# Point mutations in a minibinder against an Escherichia albertii DUF4431 protein

The starting design was a 72-residue minibinder modelled against a DUF4431 domain-containing protein from Escherichia albertii.

Target sequence: MAASPGEGYWNGSLHHDPLFSTTLAKVALQREQRCAREGDTLSVTGLLHQKGEGKSAYWIITPDKPLFCVRDVDTRGRNWNRQLQLVLTADERSALRYLLDKSVVVGGDLFLALGDMHHTPLLLDNIFILT

Starting binder sequence: SRLERIAEFFAEHAEILKERRERGEAPAVDSPRVGGVPVLPANASTEQKVEFFESLGFSPEEIAQLVALIEQ

Backbone model:
């Protein structure tokens, strides 16, 4: 079943309703559910960069195709989705230095900035990399 | 590019991988690592690719598709 803007989804009729496009509340809820959200495992392709030096250093990936939609992120900044900070220890960064400035696939668990050590609005934790 | 197709495959399977991980279905399989981080090197063998994707929680059918994408 489908409904006007702002209404929620209904029982089981979604895929059998030929007029689904007329239920704006269901469409809005489905679109919100399609946006990436905290806890999602996802990957991006892009260039790997180090920012800062020493104990202040952190790594980012600059995605070739930035995420279009992320739930609950502050999008008021013009570059909210252009860099994702990667959660890595100093030892991990040291071991992975040979990948800096290269295009790679980085995967991980998406989370949103919470504190002053989070330098970008979007971050990835539990990192894996394909070269 | 191959990397972009792989990223799209991950995006298509993100929810399934999350559900499998939350149910504790992640396999205990060794994978290629650099400094403790899972890294699939560009010159990985087919067996190393299979082990890598297995360690991330992909099913055998998904692994076959991923390996085909990388090796084509």
């Amino acid at each position: 079943m489908a409904a006007s803007p702002g209404e929620g989804y209904w029982n089981g009729s979604l895929h059998h309703d030929p007029l689904f496009s007329t239920t704006l509340a269901k469409v809005a809820l489905q679109r919100e559910q399609r946006c990436a959200r905290e806890g999602d495992t996802l990957s991006v392709t892009g260039l790997l960069h180090q920012k800062g030096e020493g104990k202040s250093a952190y790594w980012i990936i600059t995605p070739d195709k930035p995420l279009f939609c992320v739930r609950d992120v502050d999008t008021r900044g013009r570059n909210w989705n252009r860099q994702l900070q990667l959660v890595l220890t100093a030892d991990e960064r040291s071991a992975l230095r040979y990948l800096l400035d290269k295009s790679v696939v980085v995967g991980g668990d998406l989370f949103l900035a919470l504190g002053d050590m989070h330098h970008t609005p979007l971050l990835l934790d539990n990192i894996f990399i394909l070269t | 590019s191959r990397l972009e197709r792989i990223a799209e495959f991950f995006a298509e399977h993100a929810e399934i991988l999350k559900e499998r991980r939350e149910r504790g279905e992640a396999p205990a399989v060794d994978s290629p690592r650099v400094g403790g981080v899972p890294v699939l090197p560009a010159n990985a063998s087919t067996e190393q690719k299979v082990e890598f994707f297995e360690s991330l929680g992909f099913s055998p059918e998904e692994i076959a598709q991923l390996v085909a994408l990388i090796e084509q």

The binder's first helix lay across target strands carrying Thr41, Ser43, Thr45 and Val105. A short binder strand paired with the target's C-terminal end, with Pro38 and Leu40 making backbone hydrogen bonds to target Ile129 and Thr131. The loop before that strand reached a target helix bearing Glu92, Ala95 and Leu96, while the binder's second helix covered target Phe128 and Leu130.

All structures and outcomes here reflect how a prediction model saw the interface, and none was measured in a lab. Each trial put a single mutation into the incumbent, the best design up to that point, and was judged against it.

## Trial 1: F52Q

Binder Phe52, in the second helix, rested on target Phe128 and Leu130. Replacing it with glutamine was predicted to destabilize the complex severely, and the starting design stayed. The variant could not be placed reliably on the target. A polar amide is probably a poor substitute for an aromatic ring over these hydrophobic side chains.

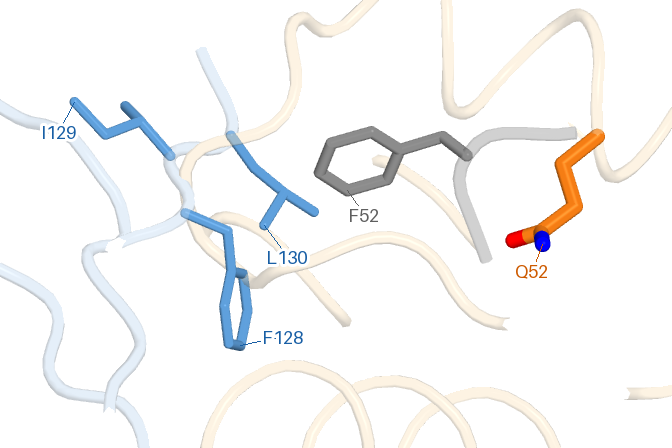
F52Q superimposed on the earlier pose near target Phe128, Ile129 and Leu130, with the old side chain in gray, the new one in orange and target residues in blue. Only one of the repeated predictions is pictured each time, with dashes for its possible hydrogen bonds; the text follows the consensus of the predictions, so the two can differ.

## Trial 2: A28E

Ala28 sat in the binder loop after the first helix and had no consistent contact with the target. The glutamate variant outperformed the starting design in silico and became the incumbent. Glu28 did not engage the target either, so contacts do not explain the gain. An effect on the loop's own conformation is possible.

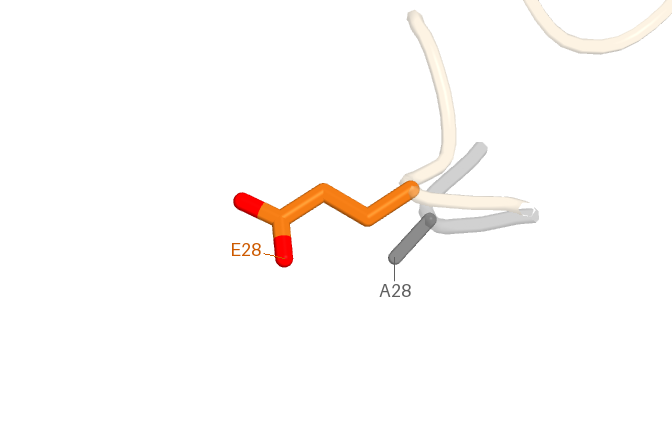
A28E, with no target residue near enough to be shown.

## Trial 3: V37T

Binder Val37, just before the short strand, nestled against target Glu92, Leu96 and Ile127. With threonine there, the modelled interaction got weaker, and the mutation was dropped. Thr37 hydrogen-bonded to Glu92 and touched Leu96, Ile127 and Ile129. Threonine has nearly the shape of valine, so the new bond may not have repaid the cost of putting a hydroxyl in mostly nonpolar surroundings.

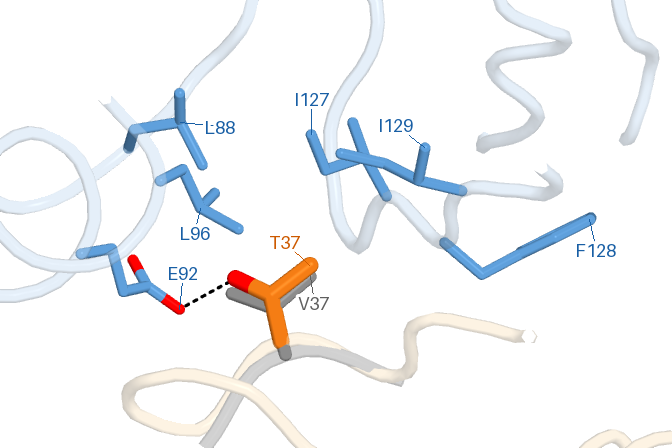
V37T among target Leu88, Glu92, Leu96, Ile127 and Ile129.

## Trial 4: F53R

Phe53, in the binder's second helix, leaned on target Leu130. Arginine was predicted to impair binding greatly and was not kept. No dependable binding pose emerged. A charged group is costly to bury against leucine, and losing the ring may also have disturbed the binder's own packing.

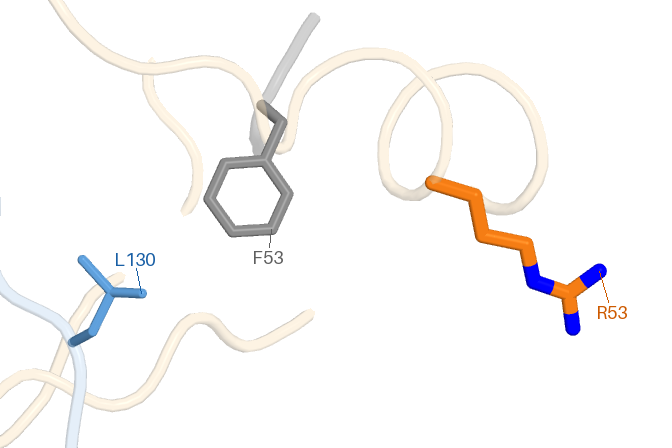
F53R superimposed on the earlier pose beside target Leu130.

## Trial 5: L3E

Near the start of the first helix, binder Leu3 touched target Thr45 and Val105 and shared a backbone-mediated hydrogen bond with Thr45. The glutamate variant was superior by the score and took over as incumbent, carrying A28E with it.

Glu3 kept only the packing against Thr45, while binder Phe10 traded contact with target Ser43 for Thr41. These changes do not readily account for the gain. Glutamate is generally comfortable near a helix N-terminus, and the helix may have settled a little differently.

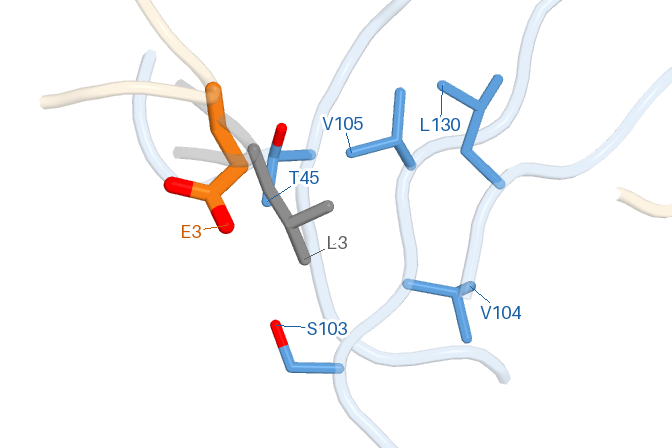
L3E near target Thr45, Val104, Val105 and Leu130.

## Trial 6: E3W

The newly installed binder Glu3, touching only target Thr45, was changed to tryptophan. This was predicted to stabilize the complex further, making the design with Glu28 and Trp3 the incumbent.

Trp3 left Thr45 and lay on target Val105 and Leu130. Its broad ring plausibly covered a hydrophobic patch that neither earlier residue had spanned. Since glutamate had beaten leucine, however, hydrophobicity alone cannot explain this position's preferences.

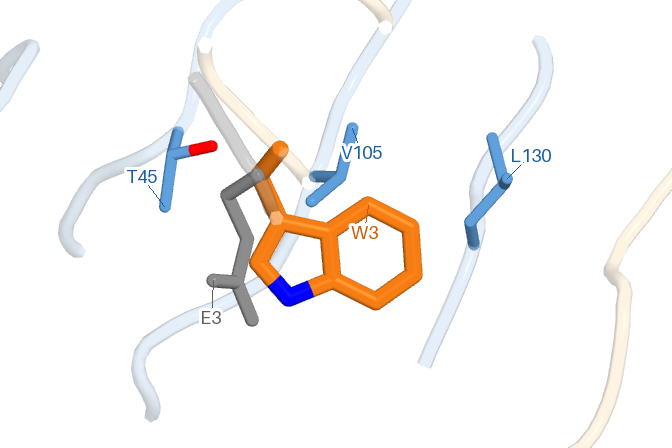
E3W with target Thr45, Val105 and Leu130.

## Trial 7: F53Y

Binder Phe53, still against target Leu130, gained a hydroxyl by becoming tyrosine. The variant underperformed badly in silico and was discarded. Tyr53 retained the Leu130 contact, and binder Leu17 picked up target Thr41, so the contacts give no clear cause. Taken with arginine, the result suggests that this site has little tolerance for polar groups.

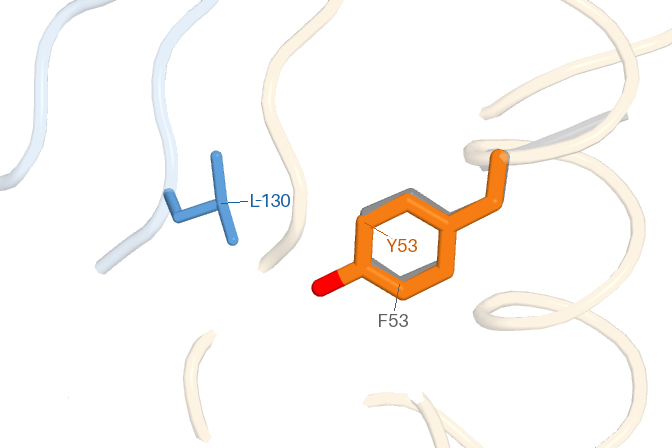
F53Y next to target Leu130.

## Trial 8: V37I

Isoleucine added a carbon to binder Val37, which sat against target Glu92, Leu96 and Ile127. The result was inferior by the score, so valine stayed. Ile37 kept those partners and also reached target Leu88 and Ile129. Touching more residues did not help, perhaps because the extra bulk strained the fit beside the paired strands.

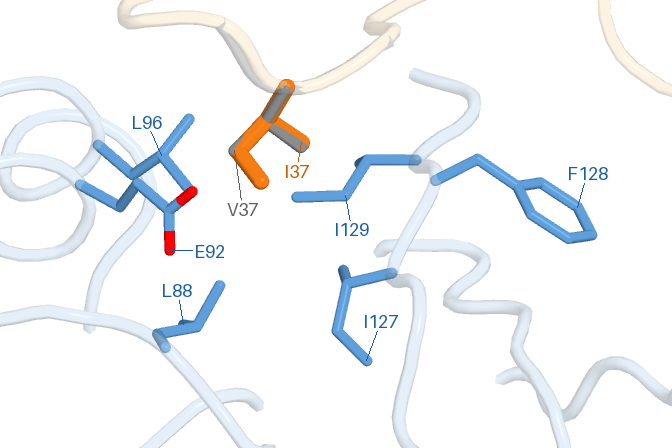
V37I surrounded by target Leu88, Glu92, Leu96, Ile127 and Ile129.

## Trial 9: F10Y

In the incumbent, Phe10 of the binder's first helix lay across target Thr41, Leu42, Ser43 and Phe128. Tyrosine made the modelled interaction much weaker and was rejected.

Tyr10 touched the same residues. Elsewhere, binder Trp3 reached target Thr131, binder Ile6 met target Leu130, and binder Lys18 hydrogen-bonded to the backbone of target Gly39, while binder Ala14 lost target Asp40. The hydroxyl may have nudged the helix out of its preferred seat, though these contacts hardly explain so large a drop.

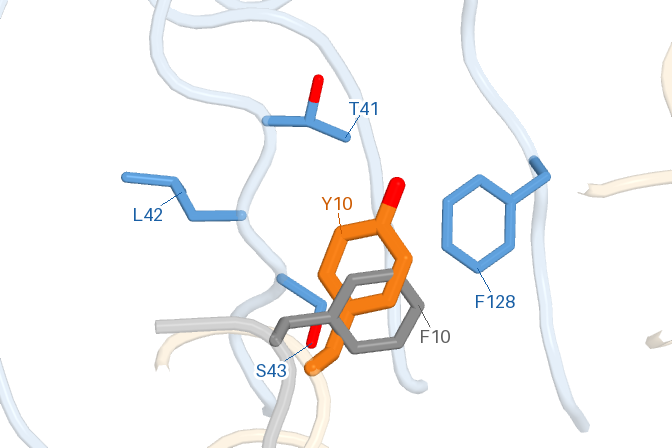
F10Y over target Thr41, Leu42, Ser43 and Phe128.

## Trial 10: V37A

Alanine trimmed the branches with which binder Val37 touched target Glu92, Leu96 and Ile127. A heavy loss of binding was predicted, and the incumbent stood. The model found no convincing placement for the variant. Alanine probably left the site underfilled, and since threonine and isoleucine cost less, a branched side chain of roughly valine's size seems important.

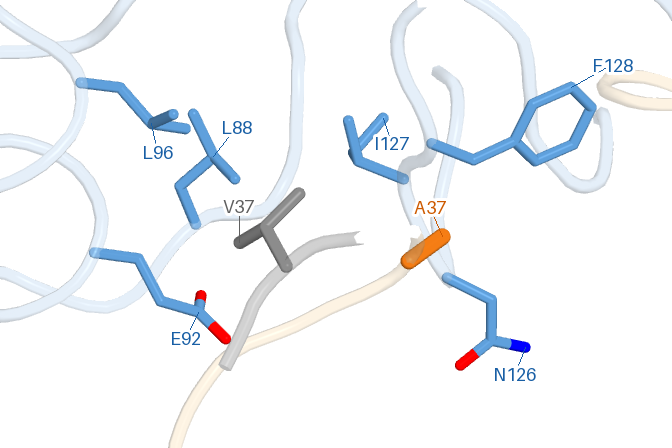
V37A superimposed on the earlier pose near target Leu88, Glu92, Leu96 and Ile127.

## Trial 11: F52A

Binder Phe52, covering target Phe128 and Leu130, was cut back to alanine. This variant was far inferior by the score and was set aside. As with glutamine, its position on the target was uncertain. Alanine adds no polar group, so the common problem was probably the loss of a large hydrophobic surface.

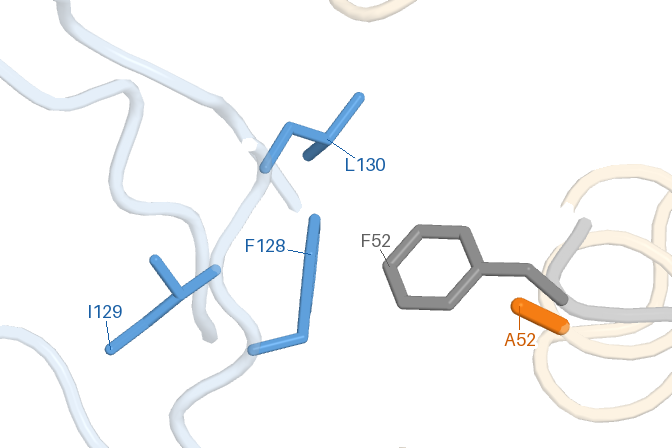
F52A superimposed on the earlier pose by target Phe128, Ile129 and Leu130.

## Trial 12: F10N

Asparagine replaced the binder's Phe10 ring over target Thr41, Leu42, Ser43 and Phe128. The mutation was predicted to destabilize the complex sharply and was not carried forward.

The binder shifted, leaving Asn10 without a lasting target contact. Binder Trp3 came off target Val105 and Leu130, and the salt bridge from binder Glu4 to target Lys65 broke, although binder Val37 gained target Ile129. This suggests that the ring helped anchor the first helix.

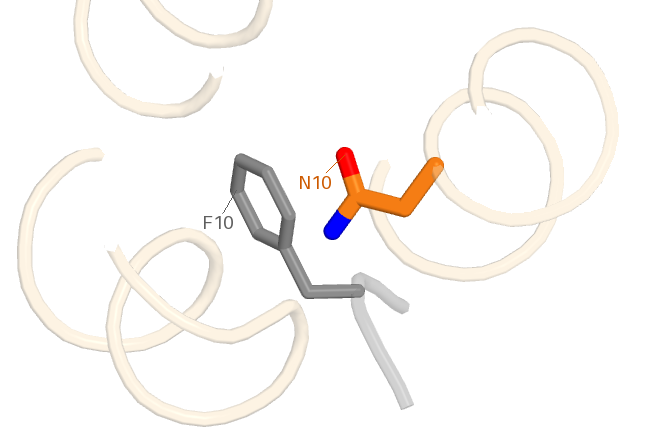
F10N with the old binder superimposed on the new pose and no target residue close enough to show.

## Trial 13: L40Q

Leu40, in the binder's strand, made backbone hydrogen bonds with target Ile129 and Thr131 and rested its side chain on target Leu130. The glutamine variant underperformed by a wide margin in silico, so leucine remained. The variant had no well-defined pose. Glutamine can offer the same backbone bonds, which implies that the strand pairing also relied on nonpolar side-chain packing.

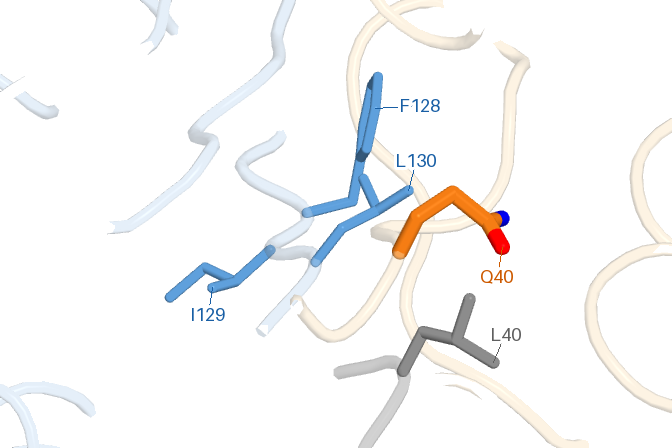
L40Q superimposed on the earlier pose alongside target Phe128, Ile129 and Leu130.

## Trial 14: A14W

Binder Ala14, a helical turn beyond Phe10, sat against target Asp40. With tryptophan in its place, the modelled interaction got far weaker, and the incumbent was unchanged. Trp14 still touched Asp40, but the binder moved to a different pose. The helix probably ran too close to the target here to accommodate such a large ring.

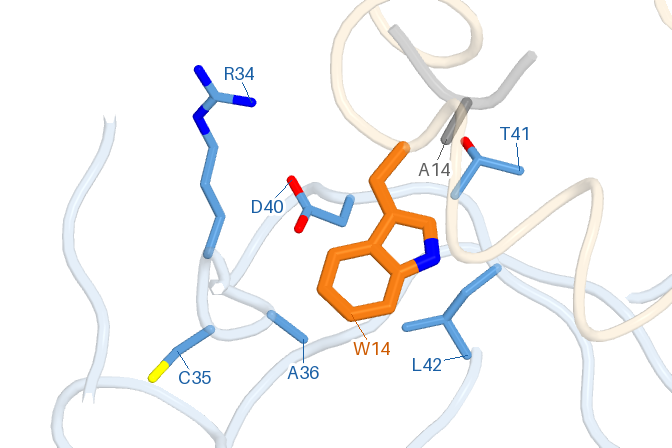
A14W near target Arg34, Cys35, Ala36, Asp40, Thr41 and Leu42.

## Trial 15: F10A

Alanine removed the ring that binder Phe10 laid on target Thr41, Leu42, Ser43 and Phe128. This was predicted to impair binding severely and was not adopted.

The pose changed, and Ala10 had no stable partner on the target. Binder Glu4, Ala14 and Phe53 lost target Lys65, Asp40 and Leu130, respectively, while binder Val37 gained target Ile129. With the tyrosine and asparagine results, this points to a need for both the bulk and the nonpolar character of phenylalanine.

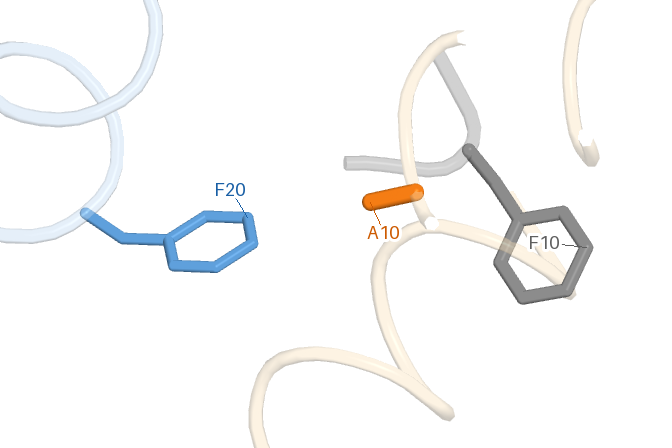
F10A with the old binder superimposed on the new pose, showing target Phe20.

## Trial 16: V34K

Val34, in the binder loop, touched Ala95 and Leu96 on the target helix. The lysine variant was inferior by the score and was dropped. Lys34 made no persistent target contact, although binder Arg33 formed a salt bridge with target Glu92 and binder Val37 reached target Ile129. Those additions apparently did not make up for the lost hydrophobic contact.

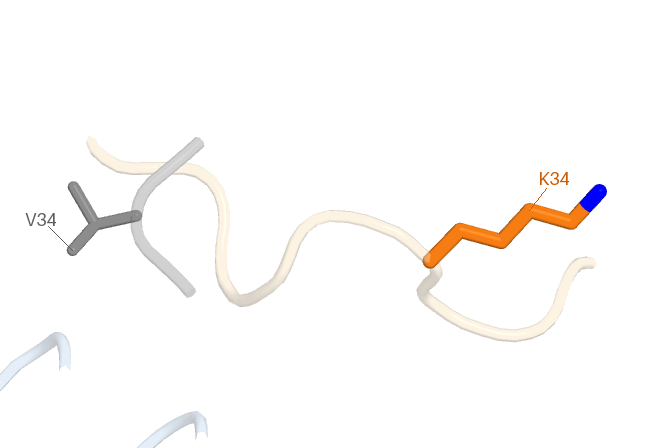
V34K with the old binder superimposed on the new pose and no target residue within drawing range.

## The final design

The best design overall came from trial 6. It carried A28E and L3W, the latter reached by way of glutamate. It far outperformed the starting design in silico, and its interface was predicted with confidence.

Final binder sequence: SRWERIAEFFAEHAEILKERRERGEAPEVDSPRVGGVPVLPANASTEQKVEFFESLGFSPEEIAQLVALIEQ

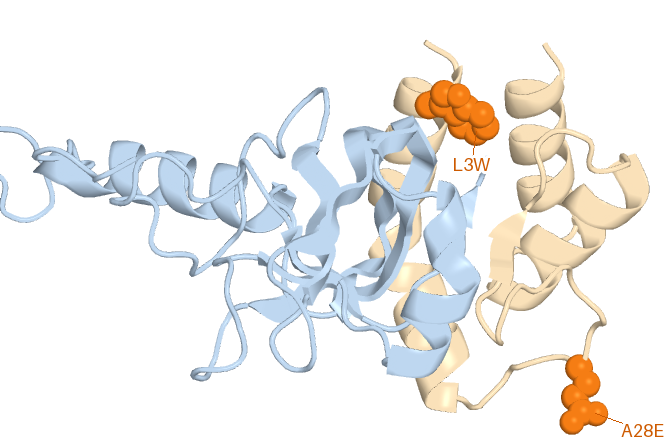
The whole final complex, with the target in pale blue, the binder in pale orange and the side chains changed by L3W and A28E as orange spheres.

## What this target wants from a binder

The predictions favored backbone pairing with target Ile129 and Thr131, supported by hydrophobic cover over target Phe128 and Leu130. On the binder, that meant leucine at position 40 and phenylalanine at 10, 52 and 53. Every replacement tried at these positions was heavily penalized, even tyrosine at 10 and 53.

Against the target helix, the model preferred valine at binder position 37 to smaller, larger or more polar alternatives, and valine over lysine at 34. Position 14, facing target Asp40, did much better with alanine than with tryptophan. Position 3 did best with tryptophan reaching target Val105 and Leu130, and glutamate was favored at 28 without any steady target contact.

The predictions argued against putting polar groups in the hydrophobic center, shrinking its anchoring side chains, or adding bulk where the fit was already close. Extra contacts were a poor guide on their own, since several variants gained a hydrogen bond, a salt bridge or more packing and were still predicted to bind less well.